The target is an acyl-CoA thioester hydrolase from Mycobacteriaceae.

Target sequence: MAELRALTEHPLQRESLMHNAPRPDPARLHRPLYPVLNVVQARYGDMDANGHLNNLALESMHEDVRAVMNSQAFPGVYDASTRPLRLVAAQHVVHFLAESYWPANIESAGGIGRIGRTSFIVCTALFLDGECISVCDTVLVALGADGPTPLPEASRAALEALRLRIESHRAITGSTLKPESP

Starting binder sequence: MKKLKVRVYDGDKLILSAVVPIDEKSPPASIEGNYFVVRPNGEVQVVELKPGITIAENLIDDDEEDQ

The predicted pose of the binder on its target:
């Protein structure tokens, strides 16, 4: 009985699918979930041969929001000559949810999901005319001279201030956001 | 040696899974609305990027996996 129960709740299968899930949690499509907002004007030159904004352009919009949040939480992290640590992507999951086109003003939204000892998850989403067109999760690891290092206390506090606003989703949908897996 | 574990989903269906040796700055490529993965045996896998596609990439350390 106990062995069969453990097999039916195999944590690796469920946790892996959630962390690398084929579909994002529906709460992630909710723009008020995100404390950080940037607006980017799509460029004609970012179109692919199929008439849609290419995935590199979408990834760049995700990256720009991540960079803003990372710069706030880790001052000087993008100055290679003086930075006390590096941020390295250990996992990157991007969902393409809807076609996008030019001309467009893209709302790029960001917030922090899980905060671990040496790592954290930056959660981003792109919106066009109120529709979520892409969602992205990026697991970042803080690397010091000897490998992964605990997040500095000031950085942890800054990341906490940029957490996803779970209350905005619960108030609207009545559902609970599931914890993010590493 | 660094490796990249790549999984691509169409909805809930896993349609591509590969582990490729790379440095940490050389992910698989996207060109003209397609996502390309070159396997160690030289085989090229191509996925059309359309709504419903999810790409998951994990950086893994070969030294940890081989032992």
């Amino acid at each position: 009985m106990a062995e069969l129960r453990a097999l039916t709740e195999h944590p690796l299968q469920r946790e892996s699918l959630m962390h690398n899930a084929p579909r994002p949690d529906p709460a992630r499509l909710h723009r008020p979930l995100y404390p950080v907002l940037n607006v980017v004007q799509a460029r004609y030159g970012d179109m692919d041969a199929n008439g849609h904004l290419n995935n590199l352009a979408l990834e760049s919009m995700h990256e720009d929001v991540r960079a803003v949040m990372n710069s706030q939480a880790f001052p000087g992290v993008y100055d290679a000559s003086t930075r006390p640590l590096r941020l390295v992507a250990a996992q990157h999951v991007v969902h393409f949810l809807a076609e996008s086109y030019w001309p467009a003003n893209i709302e790029s939204a960001g917030g922090i999901g899980r905060i671990g000892r040496t790592s954290f998850i930056v959660c981003t989403a792109l919106f066009l005319d109120g529709e979520c067109i892409s969602v992205c999760d990026t697991v970042l690891v803080a690397l010091g001279a000897d490998g992964p290092t605990p997040l500095p206390e000031a950085s942890r506090a800054a990341l906490e201030a940029l957490r996803l606003r779970i209350e905005s989703h619960r108030a609207i949908t009545g559902s609970t956001l599931k914890p993010e897996s590493p | 040696m660094k490796k990249l574990k790549v999984r691509v989903y169409d909805g809930d269906k896993l349609i591509l899974s590969a582990v490729v040796p790379i440095d940490e700055k050389s992910p698989p490529a996207s060109i003209e609305g397609n996502y390309f993965v070159v396997r160690p045996n030289g085989e090229v896998q191509v996925v059309e990027l359309k709504p419903g596609i999810t790409i998951a990439e994990n950086l893994i350390d070969d030294d940890e996996e081989d032992q």

Every structure and binding outcome described here is a computed prediction, and none has been measured in an experiment.

What happens if the binder has leucine in place of Tyr9 and tryptophan in place of Thr54? The predicted effect is negative, so the starting design remains the parent, the best design so far. Tyr9, on the binder's first strand, rests against the target's Pro22, while Thr54, on its sixth, hydrogen-bonds to that proline's backbone and to the target's His95. The mutant cannot be placed reliably on the target. Tryptophan is bulky and lacks threonine's hydroxyl, a plausible cause, though either substitution could be responsible.

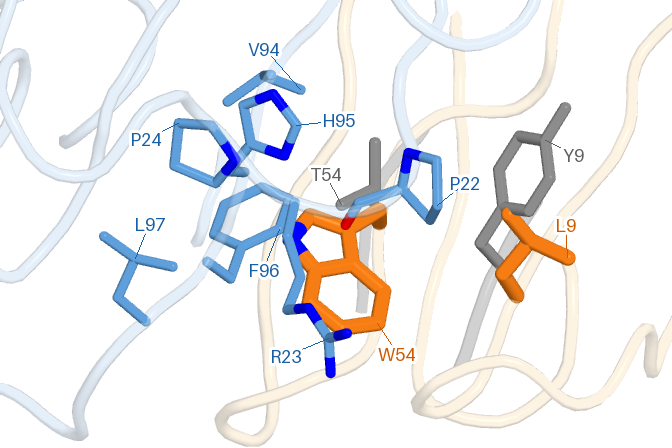
Leucine in place of Tyr9 and tryptophan in place of Thr54, overlaid on the parent's pose near the target's Pro22 and His95, with old side chains gray, new ones orange and target residues blue. These views use one predicted model apiece and draw its polar contacts as dashes; a bond that most other predictions lack is treated as absent in the text.

What about alanine in place of Ser30, valine in place of Ile55 and isoleucine in place of Leu59? Again the predicted effect is negative. Ser30 only grazes the target, but Ile55 and Leu59 pair their backbones with the target's Val94 and Ala90 and pack against its Phe96 and Ala90. No dependable binding arrangement emerges, which suggests that shape may matter here even among hydrophobic side chains.

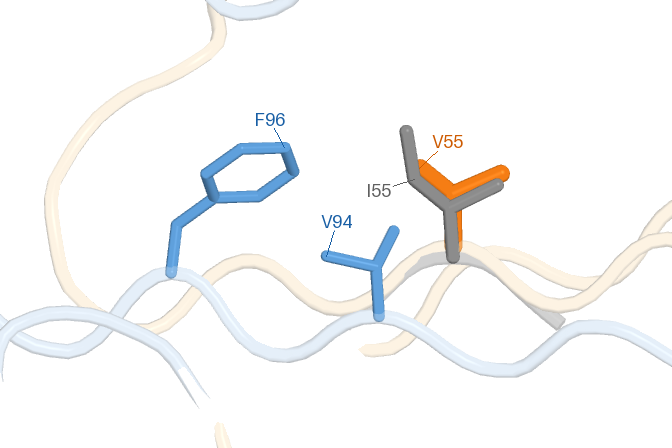
Valine in place of Ile55, overlaid on the parent's pose beside the target's Val94 and Phe96.

How do the binder's loops respond to histidine in place of Glu24 and glycine in place of both Leu49 and Pro51? This mutant has a negative predicted effect, and its position on the target is uncertain. Glu24 has no lasting contact, whereas Leu49 lies against the target's Asn55, and Pro51 against its Leu97, Ala98 and Glu99. Two glycines probably remove that packing and loosen the loop leading into the sixth strand.

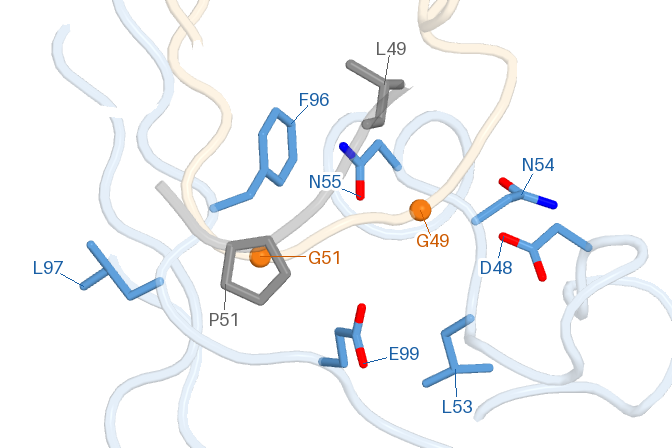
Glycine in place of Leu49 and Pro51, near the target's Asn55, Leu97 and Glu99.

And methionine in place of Leu49, with valine in place of Ile53? The predicted effect is about neutral, and the parent stays. Met49 keeps the contact with the target's Asn55 and also reaches its Phe96, while Val53 makes the same backbone bond to Phe96 as isoleucine. Both hydrophobic replacements seem tolerated, but the added contact brings no clear advantage.

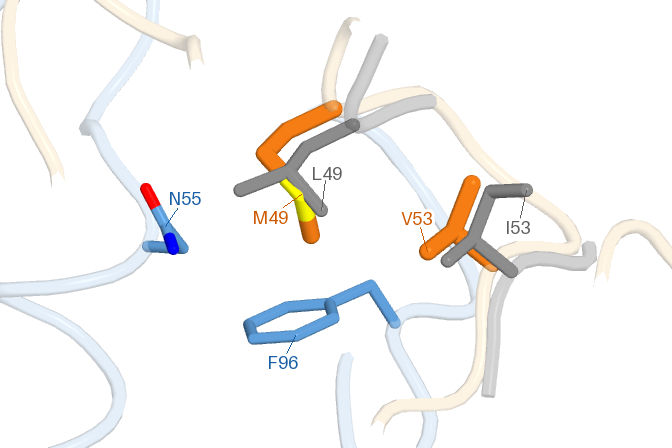
Methionine in place of Leu49 and valine in place of Ile53, beside the target's Asn55 and Phe96.

What follows from glutamate in place of Arg7, valine in place of Pro51 and aspartate in place of Thr54? The predicted effect is negative, with no trustworthy complex to inspect. In the parent, these residues touch the target at Asn20, at Leu97 through Glu99, and at Pro22 and His95, respectively. Aspartate may be costly to bury where a neutral threonine fits, but the charge reversal and the lost proline could also contribute.

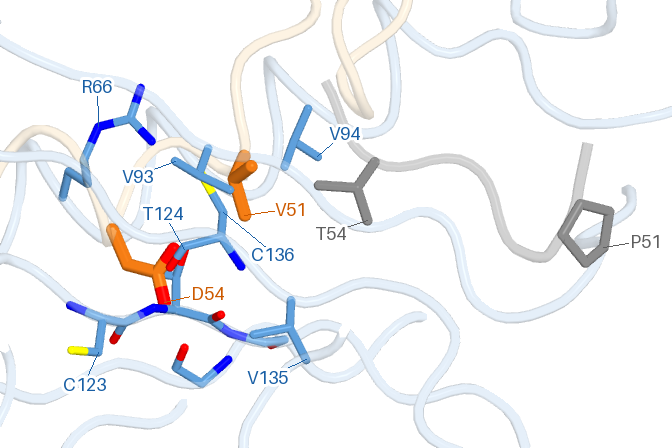
Valine in place of Pro51 and aspartate in place of Thr54, overlaid on the parent's pose, with target residues including Arg66, Val93 and Val94.

How does the binder fare with tyrosine in place of Phe36 and lysine in place of Asn58? The predicted effect is positive, and this mutant becomes the parent. Position 36, on the fourth strand, has no steady contact before or after, and Lys58 leans on the target's Gln91 just as asparagine does. The contacts do not explain the gain or show which substitution supplies it.

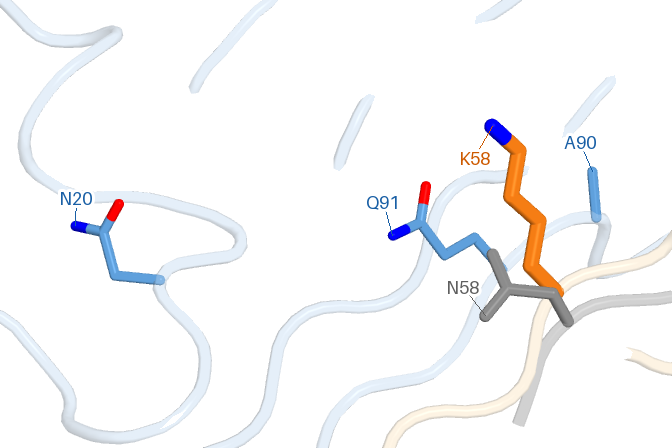
Lysine in place of Asn58, with the target's Asn20, Ala90 and Gln91.

What comes of proline in place of Glu24, aspartate in place of Tyr35 and methionine in place of Ala56? Together they have a positive predicted effect, and all three are carried forward. Only position 56 consistently touches the target, where methionine offers Val93 more hydrophobic surface than alanine can. The binder also shifts: its Val44 and Val46 backbones bond to the target's Asn55, and its Gln45 meets the target's Leu56. Meanwhile, Tyr9 and Thr54 let go of the target's Pro22, and Asp12 loses its salt bridge to the target's Arg23. With so much changing, methionine cannot take sole credit.

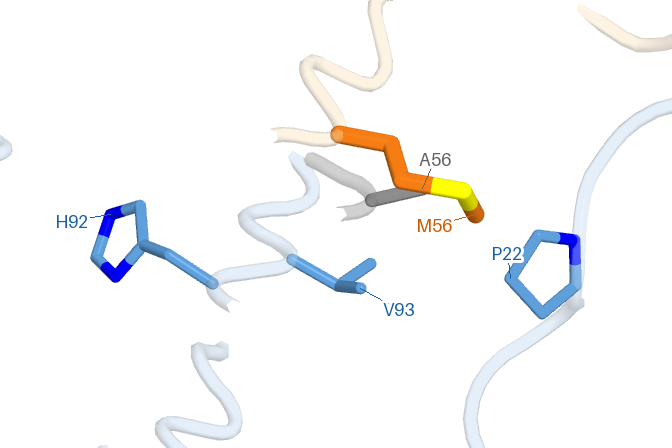
Methionine in place of Ala56 near the target's Pro22, His92 and Val93, with the earlier binder overlaid on the new pose.

What if there is lysine in place of both Arg7 and Pro40? The predicted effect is positive, so both lysines join the parent. Neither position holds a steady contact on either side of this change, yet the binder moves again. It gives up the contacts of Val44, Gln45 and Val46, while Tyr9 returns to the target's Pro22 and Ile31 settles against the target's Leu56 and Glu59. The benefit is presumably indirect.

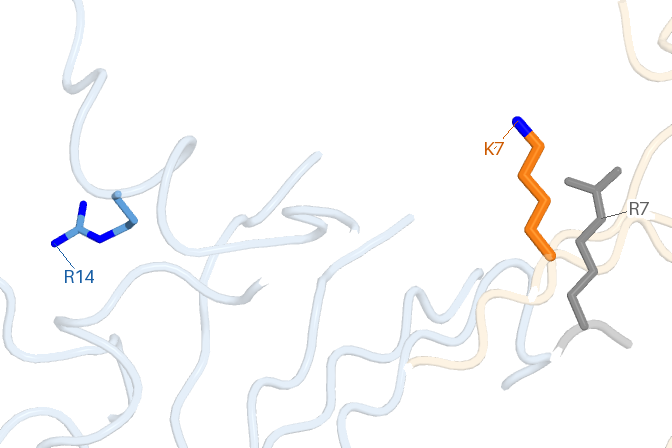
Lysine in place of Arg7, with the target's Arg14.

How does the sixth strand take leucine in place of Ile53 and aspartate in place of Glu57? The predicted effect is strongly negative, and the mutant finds no convincing seat on the target. In the parent, Ile53 both packs against and bonds to the target's Phe96, and Glu57 pairs its backbone with the target's His92. Leucine and aspartate generally favor strands less than the residues they replace, so these modest chemical changes may weaken the pairing.

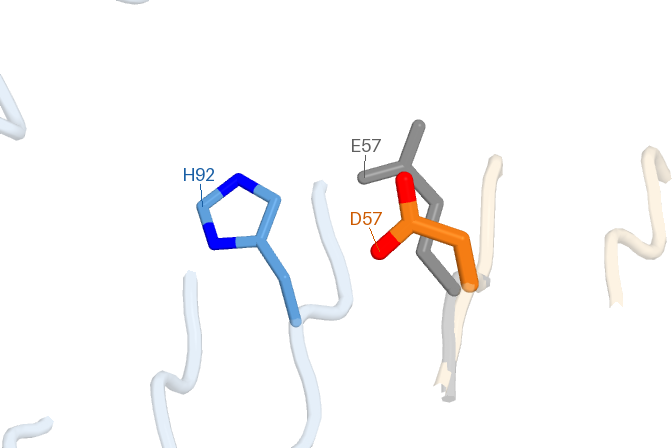
Aspartate in place of Glu57, overlaid on the parent's pose beside the target's His92.

What if aspartate in place of Glu57 comes with tyrosine in place of both Asn34 and Leu59? Here the predicted effect is negative. Asp57 and Tyr59 preserve their strand pairing, but a binder loop changes its contacts. Asn34 hydrogen-bonds to the target's Asp48 and Asn55, whereas Tyr34 bonds to the target's backbone at Asp48, His52 and Asn54, and neighboring Gly33 loses its backbone bond to the target's Leu56. The compact amide may suit this polar patch better than a ring.

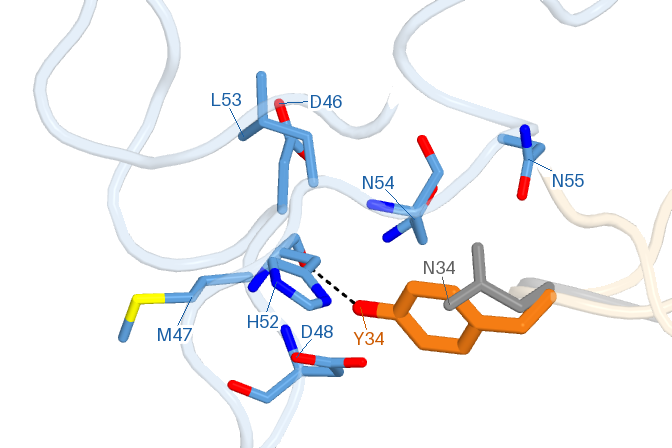
Tyrosine in place of Asn34, among the target's Asp48, His52, Asn54 and Asn55.

And tyrosine in place of both Leu49 and Leu59? This pair has a large negative predicted effect. Tyr59 retains the contacts with the target's Ala90, and Tyr49 still touches the target's Asn55 and Phe96, but its backbone bond to Asn55 is gone. The binder's Gly33 also loses its bonds to the target's Asn55 and Leu56, and Asn34 its packing against the target's Asn54. A ring at 49 may crowd this region, and a new contact between Tyr9 and the target's Ala21 does not compensate.

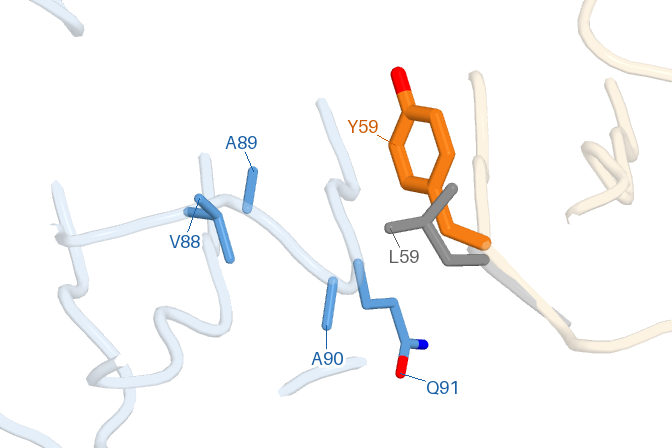
Tyrosine in place of Leu59, beside the target's Ala89, Ala90 and Gln91.

What do asparagine in place of Ile31 and tryptophan in place of Lys58 do? Their predicted effect is negative. Trp58 packs against the target's Gln91, which lysine now only brushes. On the third strand, Asn31 hydrogen-bonds to the target's Asn55 but abandons isoleucine's packing against the target's Leu56 and Glu59, and the binder's Gly33 and Asn34 lose contacts too. The new polar bond seems a poor exchange for hydrophobic cover, although tryptophan may share the blame.

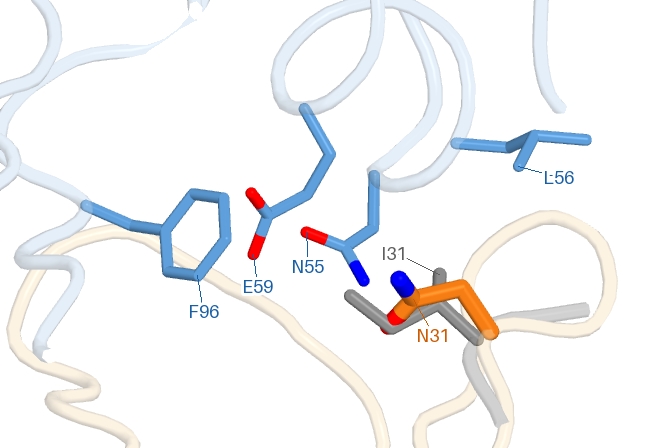
Asparagine in place of Ile31, with the target's Asn55, Leu56, Glu59 and Phe96.

What happens with glutamine in place of Leu49, alanine in place of Pro51 and serine in place of Ile53? The predicted effect is strongly negative. Gln49 reaches additional target residues, but Ala51 no longer packs against the target's Leu97 or Glu99, despite a backbone bond to the latter, and Ser53 keeps only its backbone bond to the target's Phe96. The binder shifts, recovering the contacts of Val44 through Val46 while Ile31 leaves the target's Leu56 and Glu59. Lost hydrophobic packing probably outweighs the new bonds.

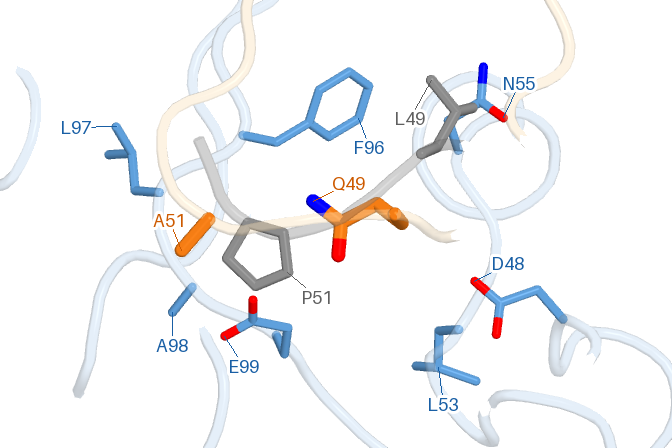
Glutamine in place of Leu49 and alanine in place of Pro51 near the target's Asn55, Phe96 and Ala98, with the parent overlaid on the new pose.

How about alanine in place of Leu49 and methionine in place of Ile55? Once more the predicted effect is large and negative. Ala49 still touches the target's Asn55 and Phe96 but lacks the backbone bond to Asn55. Met55 stays paired with the target's Val94 but does not pack against Phe96 as isoleucine does. Shortening one side chain and unbranching the other may leave that aromatic ring less well covered.

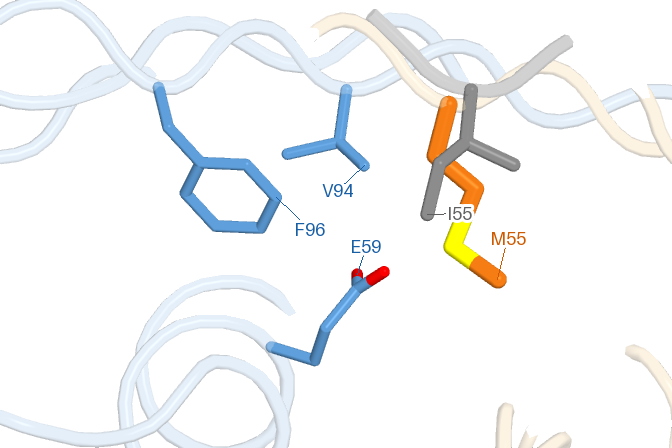
Methionine in place of Ile55, beside the target's Glu59, Val94 and Phe96.

What results from threonine in place of Gln45 and glutamine in place of Glu48, on the binder's fifth strand? The predicted effect is positive, and both substitutions are kept. Neither position has a persistent target contact in parent or mutant. Elsewhere, Ile31 gains packing against the target's Phe96, while Asn34 loses a hydrogen bond to the target's Asn55. Threonine's preference for strands or the removal of a negative charge may help, but the contacts leave the cause open.

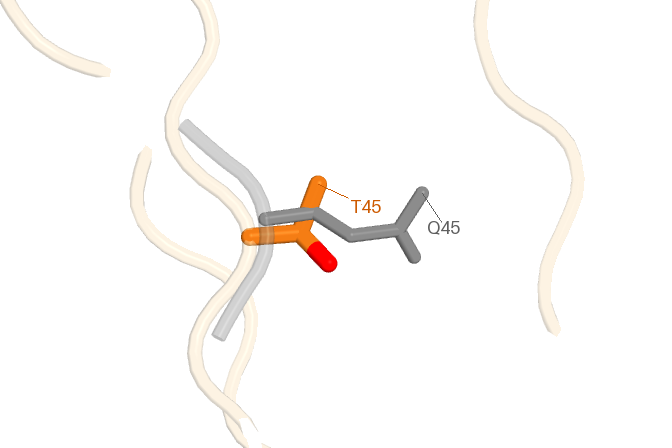
Threonine in place of Gln45, with no target residue near enough to show.

What about glutamate in place of Lys13, isoleucine in place of Glu57 and proline in place of Leu59? A strongly negative predicted effect follows, and the complex cannot be modelled with confidence. Lys13, on the second strand, has no regular target partner, but Glu57 and Leu59 pair with the target's His92 and Ala90. Proline lacks a backbone amide hydrogen and fits strands poorly, making it a likely, though unproven, cause.

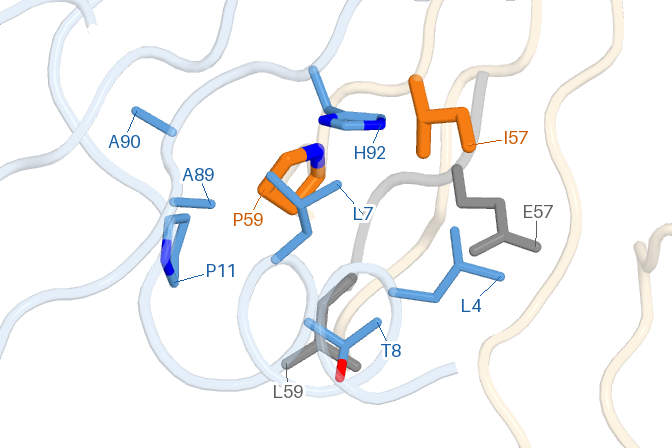
Isoleucine in place of Glu57 and proline in place of Leu59, with target residues including Ala89, Ala90 and His92.

How does the binder respond to methionine in place of Tyr9 and tryptophan in place of Gly11? The predicted effect is roughly neutral, so the parent is retained. Met9 keeps contact with the target's Ala21 but not its Pro22, and Trp11 lies against the target's Arg23 from a loop position where glycine only skims Pro22. As the binder shifts, Asp12 loses its hold on Pro22 and its salt bridge to Arg23, both present in this parent, and Thr54 trades its bond to Pro22 for one to Arg23. Gains and losses appear to cancel.

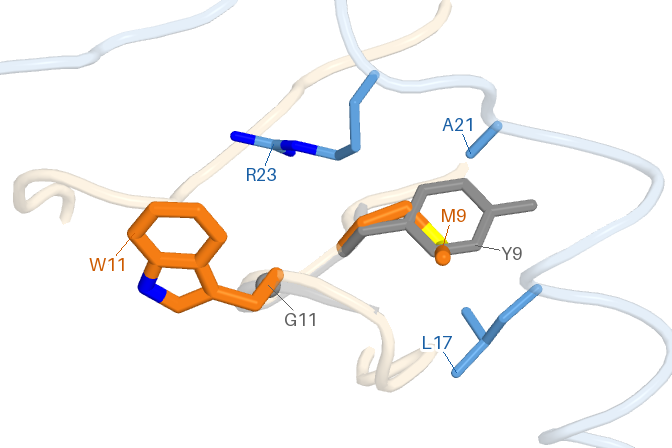
Methionine in place of Tyr9 and tryptophan in place of Gly11 near the target's Ala21 and Arg23, with the parent overlaid on the new pose.

The best design overall is therefore this parent, carrying Lys7, Pro24, Asp35, Tyr36, Lys40, Thr45, Gln48, Met56 and Lys58. Relative to the start, their combined predicted effect is strongly positive, and the interface is modelled with confidence.

Final binder sequence: MKKLKVKVYDGDKLILSAVVPIDPKSPPASIEGNDYVVRKNGEVTVVQLKPGITIMEKLIDDDEEDQ

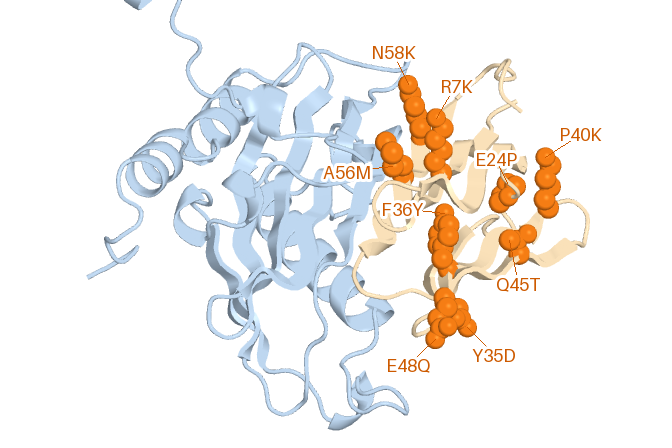
The whole final complex, with the target pale blue, the binder pale orange and side chains that differ from the start as orange spheres.

So what does this target want from a binder? The predictions favor a strand, binder residues 52 to 59, whose backbone pairs with the target's Phe96, Val94, His92 and Ala90. Along it they favor isoleucine or valine at 53, the small polar Thr54 against the target's His95, and hydrophobic Ile55 and Leu59, with Glu57 retained. Met56 and Lys58 sit against the target's Val93 and Gln91, though neither is tested alone.

Beside that strand, the predictions favor binder Pro51 against the target's Leu97 through Glu99, and leucine or perhaps methionine at 49, which joins Ile31 in covering the target's Asn55 and Phe96. Compact Gly33 and Asn34 supply hydrogen bonds around the target's Asn55. The contacts of binder Tyr9 and Asp12 look more exchangeable, and positions outside the interface can matter too.

The predictions disfavor mutants that put proline or aspartate in the pairing strand, tiny, polar or aromatic side chains at 49, polar ones at 31 or 53, or bulky rings at 34 or 54. Because every substitution comes in company, each preference is an inference, but extra contacts repeatedly fail to improve predicted binding when they come at the expense of the existing fit.